# An antibody Fv against a putative transcriptional regulator from Actinomycetota

A surface that mixes carboxylates with aromatic and aliphatic groups poses two chemical problems at once. Its nonpolar parts gain from being covered, while its charged parts give up their water only at a cost. The site considered here, on a putative transcriptional regulator from Actinomycetota, presents such a mixture across helices, loops and strands.

Target sequence, which may be one domain of the protein: MPVRLALAKYEVPDTLRAIAEPMRWRIINALTQEMLCVCHLVDDLGASQPLVSHHIRVLKDAGLIIGTREGPWTYYSLAPGALDRVGHEIARLESVSGVSKRARRACC

Starting antibody Fv: VH: QVQLVQSGAEVKKPGSSVKVSCKASGYTGGNLRLSWVRQAPGQGLEWIGGIASLFDTTNYNAKFQGRVTITVDKSTTTAYMELSSLRSEDTAVYFCARLQPAGPVAYFDVWGQGTTVTVSS VL: DIQMTQSPSSLSASVGDRVTITCKASQSIDSYLAWYQQKPGKAPKFLIYAASILQSGVPDRFSGSGSGTDFTLTISSLQPEDFATYFCQQHYGKTATFGQGTKLEIK

All structures and binding effects described here are computed predictions, and none is an experimental measurement. Antibody residues are marked VH or VL and are numbered sequentially along each chain.

In the starting model, VH Asn31, Arg33 and Thr57 gather around target Asp44, and the arginine also reaches target Glu34. VH Leu54 rests on target Ala30, VH Phe55 on target Arg26 and Leu45, and CDR-H3 meets target His40, Trp73 and Tyr75. VL Tyr32 also lies against target Trp73.

## Round 1: VH R33K/V105T

VH Arg33, in CDR-H1, forms salt bridges with target Glu34 and Asp44, while VH Val105, in CDR-H3, only grazes target His40. If the Fv is edited by R33K/V105T, it is predicted to bind far less strongly.

The variant cannot be placed on the target with confidence. Lysine keeps the charge but lacks arginine's broad, planar array of hydrogen-bond donors. That may matter, although the two substitutions cannot be judged separately. The starting design remains the running best.

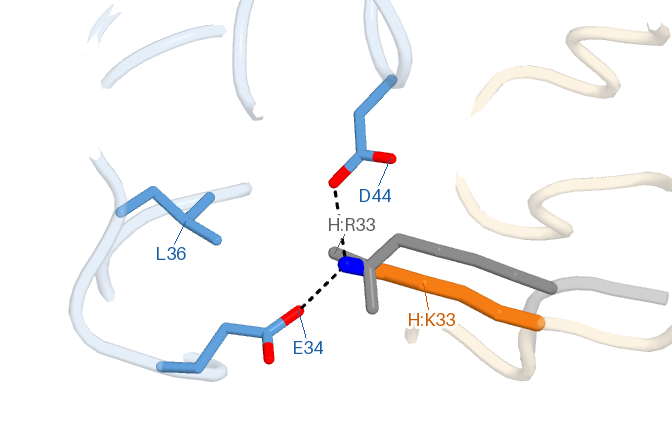
VH R33K with target Glu34, Leu36 and Asp44, showing the old side chain in gray, the new one in orange and target residues in blue. Each close-up shows one of several predicted models, with close polar atoms joined by dashes; the text follows the consensus of the predictions, so the two can differ.

## Round 2: VH P101M

VH Pro101, in CDR-H3, lies against His40 on a target helix. In the calculations, P101M appears to boost binding.

Methionine keeps the histidine contact, and VH Pro104 now reaches target Cys39. A flexible side chain and a freer backbone plausibly let the loop settle more closely. This variant becomes the running best.

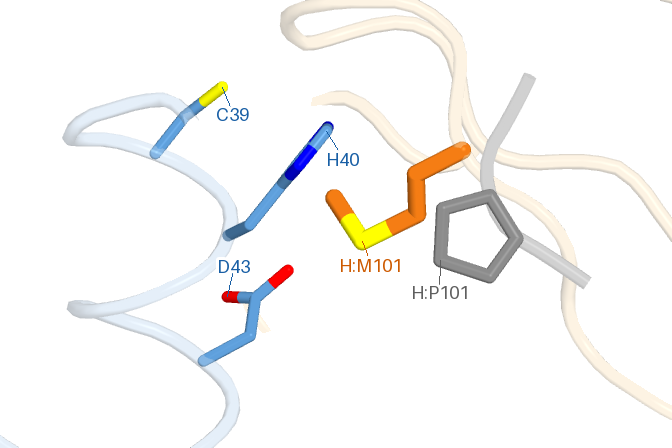
VH P101M with target Cys39, His40 and Asp43.

## Round 3: VH P104W

The ring of VH Pro104, in CDR-H3, nestles against target Cys39 and Trp73. The P104W variant is predicted to bind worse than the running best.

Tryptophan keeps both partners and adds target Val42 and Gln49, and new contacts appear elsewhere, including a salt bridge from VH Arg33 to target Asp43. However, VH Gly103 loses its backbone hydrogen bonds to target His40 and Tyr75. The bulky indole probably shifts the loop at a cost that the added contacts do not repay. Proline stays.

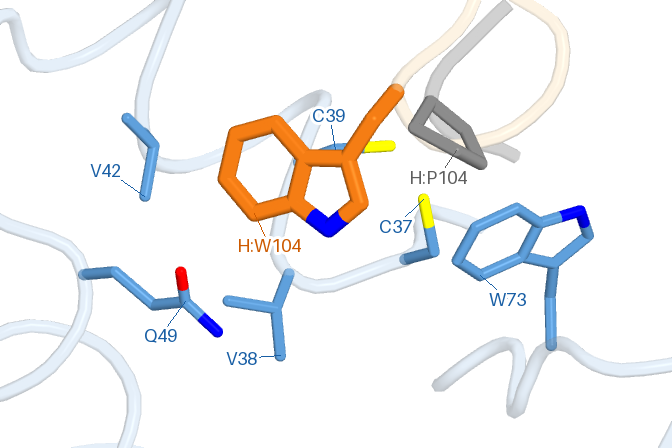
VH P104W with target Cys39, Val42, Gln49 and Trp73.

## Round 4: VH R33G

Glycine replaces VH Arg33, the partner of target Glu34 and Asp44. Once R33G is in the sequence, affinity is expected to be much lower.

No reliable bound arrangement emerges. Because this substitution comes alone, it suggests that the arginine side chain anchors the Fv on the two carboxylates. The running best is unchanged.

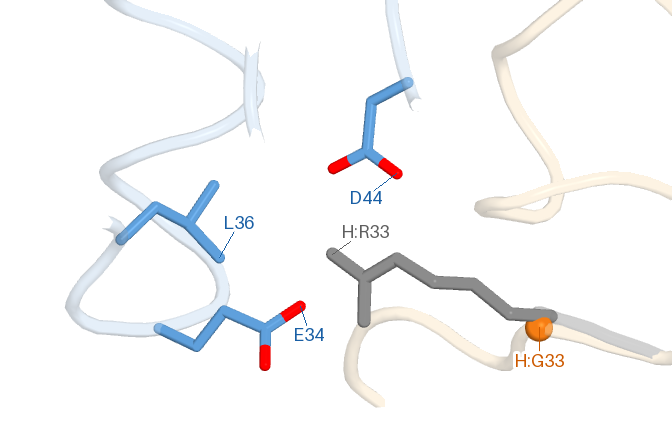
VH R33G, with the variant laid onto the earlier design's pose, beside target Glu34, Leu36 and Asp44.

## Round 5: VH G103S

VH Gly103, in CDR-H3, uses its backbone to hydrogen-bond with target His40 and Tyr75. For G103S, the computed verdict is an impaired binder.

Serine preserves both bonds. Elsewhere, VH Met101 gains contact with target Asp43 and VL Lys94 with target Gly46, while VH Gly30 loses its backbone hydrogen bond to target Gln33. These exchanges do not clearly explain the decline. The loop may prefer a conformation that comes most easily to glycine, which is retained.

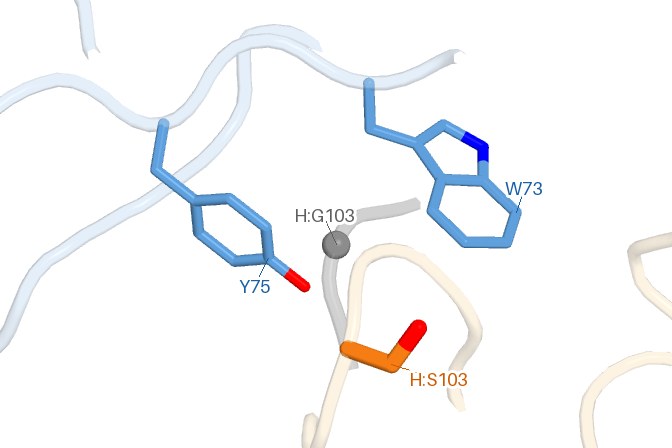
VH G103S, with the old binder laid onto the new pose, beside target Trp73 and Tyr75.

## Round 6: VH T57V/A102Y

VH Thr57, in CDR-H2, hydrogen-bonds to the backbone of target Asp44. VH Ala102, in CDR-H3, only brushes target His40, Trp73 and Tyr75. If the running best receives T57V/A102Y, it is predicted to bind more strongly.

Valine exchanges a hydroxyl for a methyl group, giving up the hydrogen bond and fitting against target Asp44, Leu45 and Gly46. The tyrosine leans on target Trp73. Either could help by burying nonpolar surface, and their shares are unknown. Both are carried forward.

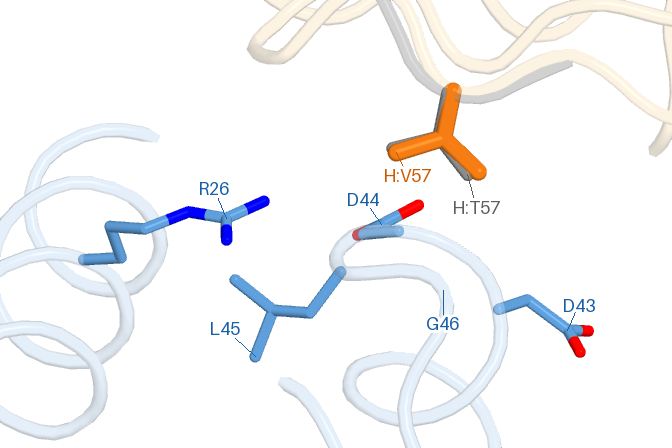
VH T57V with target Asp44, Leu45 and Gly46.

## Round 7: VH R33H/M101L

VH Arg33 pairs with target Glu34 and Asp44, and VH Met101 covers target His40. In the modelling, R33H/M101L appears to compromise binding severely.

The complex is too uncertain to assign contacts. Histidine is shorter than arginine and mostly uncharged at neutral pH, so loss of the salt bridges is a likely cause, although the leucine may contribute. Neither substitution is kept.

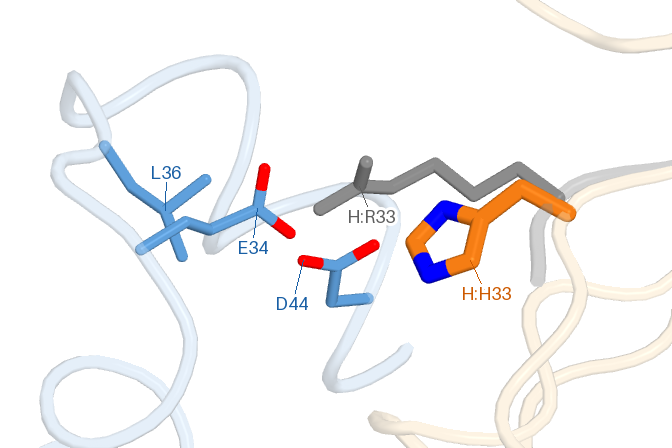
VH R33H, with the variant laid onto the earlier design's pose, beside target Glu34, Leu36 and Asp44.

## Round 8: VH V57I/P104D

VH Val57 sits against target Asp44, Leu45 and Gly46, and VH Pro104 against target Cys39 and Trp73. The V57I/P104D variant is predicted to bind far worse.

Isoleucine keeps target Leu45 and Gly46 but leaves Asp44. Aspartate touches target Cys39 and hydrogen-bonds to Trp73, which may be poor compensation for desolvating a charge and losing proline's rigidity. That reading agrees with the preference for proline in round 3, but the isoleucine cannot be excluded as a cause. The running best stands.

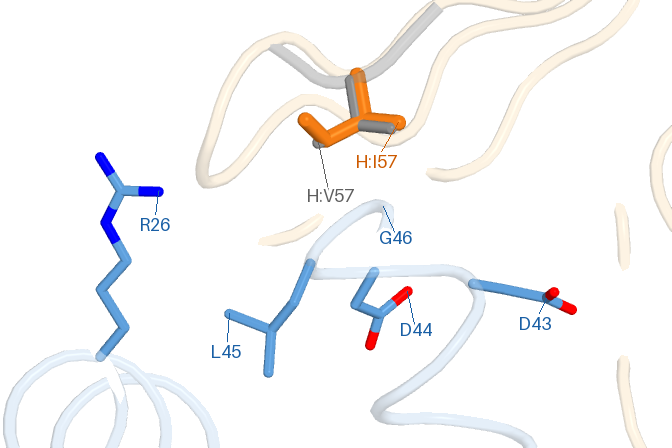
VH V57I with target Asp44, Leu45 and Gly46.

## Round 9: VH G103L

Leucine replaces VH Gly103, whose backbone bonds to target His40 and Tyr75. With G103L in the sequence, computed affinity is much lower.

Both bonds survive, the leucine rests on target Tyr75, and VH Met101 reaches target Asp43. Yet VH Val57 parts from target Asp44, and VH Tyr102 from target Trp73. Together with the serine result, this suggests that a side chain here strains the fit, and a larger one more so. Glycine stays.

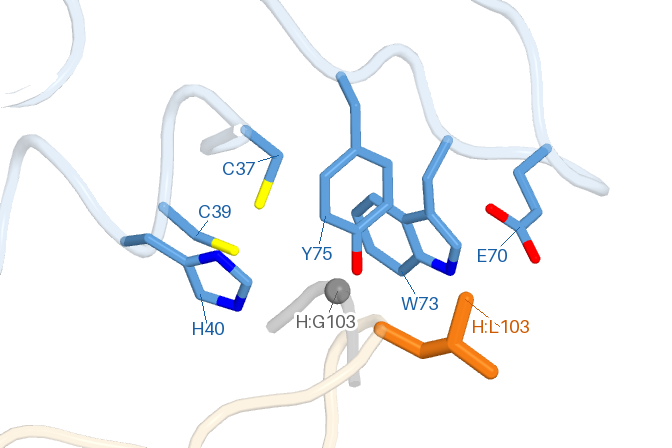
VH G103L with target Cys39, His40, Trp73 and Tyr75.

## Round 10: VH N31E

VH Asn31, in CDR-H1, makes a hydrogen bond to target Asp44. The predicted verdict on N31E is a greatly impaired binder.

Glutamate still touches target Asp44, but it sets one carboxylate beside another. Repulsion in place of a hydrogen bond is the probable cause, and the substitution is dropped.

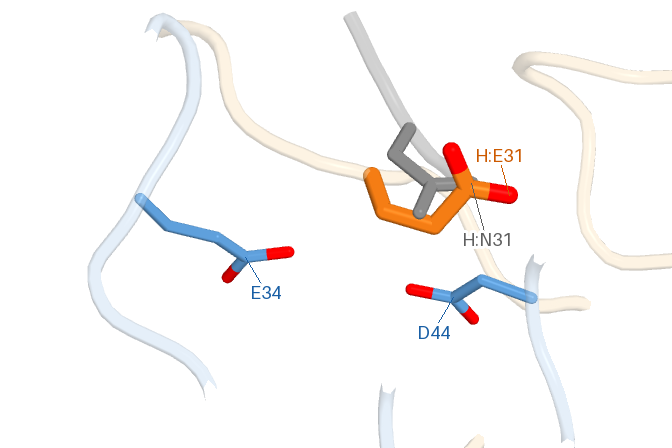
VH N31E with target Glu34 and Asp44.

## Round 11: VH R33W

Tryptophan takes the place of VH Arg33, which bridges target Glu34 and Asp44. If the Fv carries R33W, it is expected to bind far less strongly.

Again the model finds no dependable placement. An indole offers size and a flat face but no positive charge, so bulk apparently cannot stand in for ion pairing. Arginine remains.

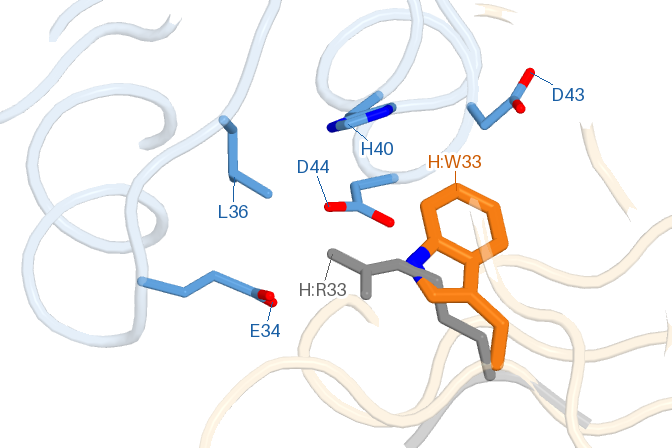
VH R33W, with the variant laid onto the earlier design's pose, beside target Glu34, His40, Asp43 and Asp44.

## Round 12: VH A106K

VH Ala106, in CDR-H3, has no consistent contact with the target. According to the predictions, A106K appears to strengthen binding.

Lysine forms a salt bridge with target Asp43, the helical neighbour of Asp44. Its long side chain seems to engage a carboxylate beyond alanine's reach without sacrificing an existing interaction. The variant becomes the running best.

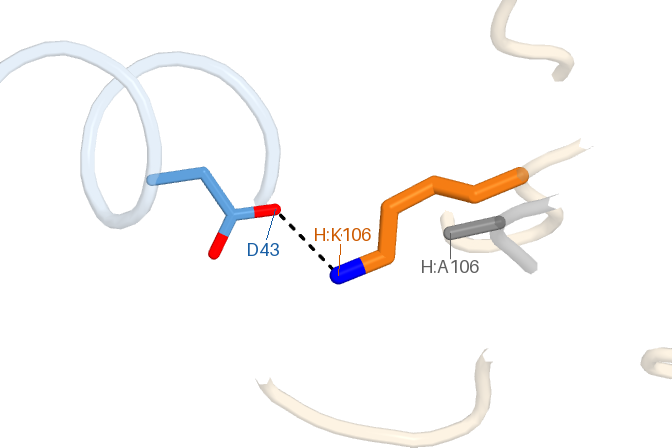
VH A106K with target Asp43.

## Round 13: VH N31K/R33S

VH Asn31 hydrogen-bonds to target Asp44, and VH Arg33 pairs with both that residue and target Glu34. The N31K/R33S variant is modelled as binding far worse.

Lysine takes over both salt bridges, while serine scarcely reaches target Asp44. VH Met101 gains contact with target Asp43, but VH Val57 leaves target Asp44, and the backbone bonds from VH Gly30 to target Gln33 and VH Gly103 to target Tyr75 disappear. The position and shape of the cation therefore seem to matter as well as its charge. The pair is set aside.

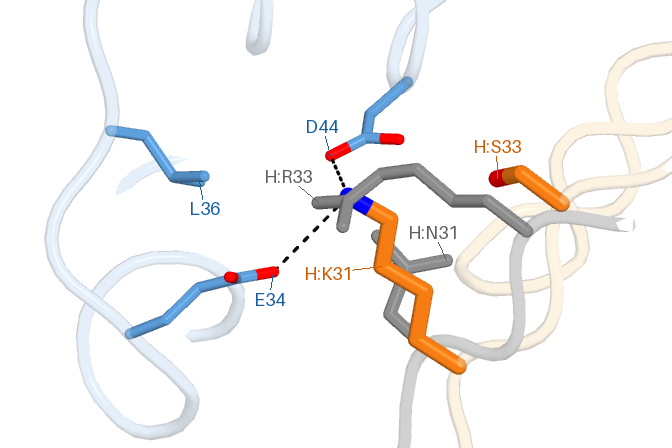
VH N31K/R33S with target Glu34, Leu36 and Asp44.

## Round 14: VH G30L

The backbone of VH Gly30, in CDR-H1, hydrogen-bonds to target Gln33. Once G30L is in place, predicted affinity is essentially unchanged.

Leucine lies against the same glutamine instead of bonding to it, apparently an even trade. The running best keeps glycine.

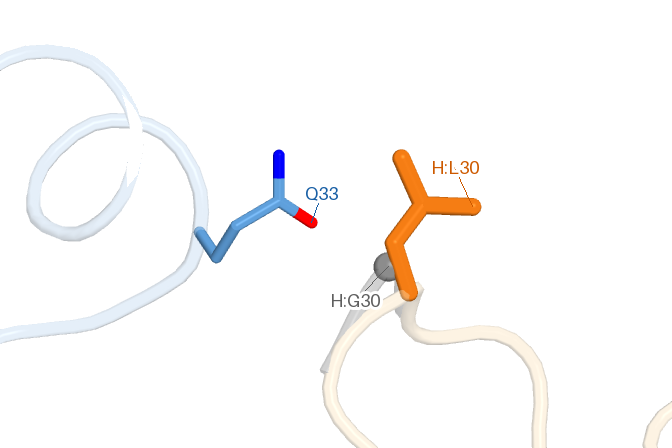
VH G30L with target Gln33.

## Round 15: VH Y102F

In the current model, VH Tyr102 makes only glancing contact with target Pro72, Trp73 and Tyr75. For Y102F, the computed verdict is a roughly equivalent binder.

Phenylalanine just skims target Tyr75, and the missing hydroxyl seems to matter little. Tyrosine is retained.

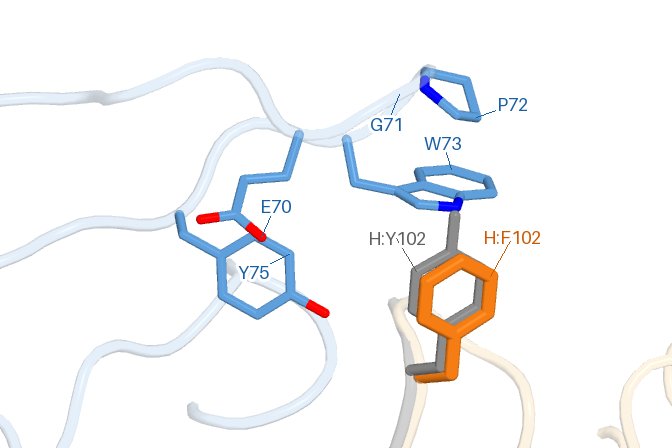
VH Y102F with target Pro72, Trp73 and Tyr75.

## The resulting design

The best design overall is that of round 12. It carries VH T57V/P101M/A102Y/A106K, has a confidently modelled interface, and is predicted to bind far better than the starting Fv.

Its sequence: VH: QVQLVQSGAEVKKPGSSVKVSCKASGYTGGNLRLSWVRQAPGQGLEWIGGIASLFDVTNYNAKFQGRVTITVDKSTTTAYMELSSLRSEDTAVYFCARLQMYGPVKYFDVWGQGTTVTVSS VL: DIQMTQSPSSLSASVGDRVTITCKASQSIDSYLAWYQQKPGKAPKFLIYAASILQSGVPDRFSGSGSGTDFTLTISSLQPEDFATYFCQQHYGKTATFGQGTKLEIK

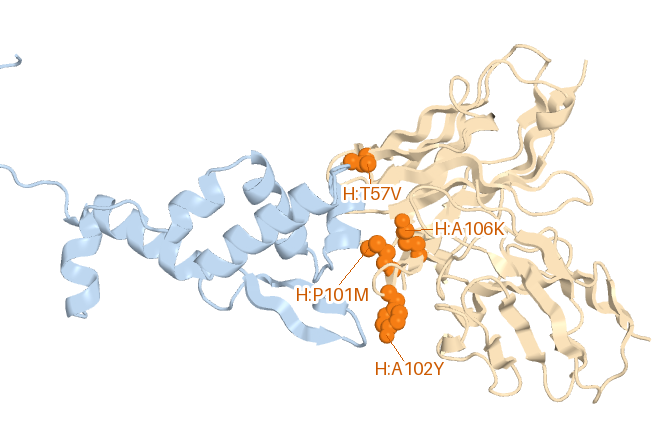
The whole final complex, with the target in pale blue, the Fv in pale orange and the side chains that differ from the start as orange spheres.

## What this target asks of a binder

The predictions favor well-placed partners for the target's carboxylates: arginine at VH 33 for Glu34 and Asp44, a neutral hydrogen-bond donor at VH 31 for Asp44, and lysine at VH 106 for Asp43. Every variant lacking the arginine fares far worse, even with a lysine in its place or nearby.

Around these polar contacts, the favored design uses nonpolar side chains. VH Leu54, Phe55 and Val57 cover the region of target Arg26, Ala30 and Leu45, and VH Met101 lies on target His40. Valine at VH 57 and an aromatic ring at VH 102 are supported only as a pair. CDR-H3 does best with glycine at VH 103, bonding through its backbone to target His40 and Tyr75, and a compact proline at VH 104 against target Cys39 and Trp73.

The models tolerate leucine at VH 30 and phenylalanine at VH 102. They disfavor an acid at VH 31, a side chain at VH 103, and bulk or possibly negative charge at VH 104. Added contacts appear to be of little use when they disturb the fit already there.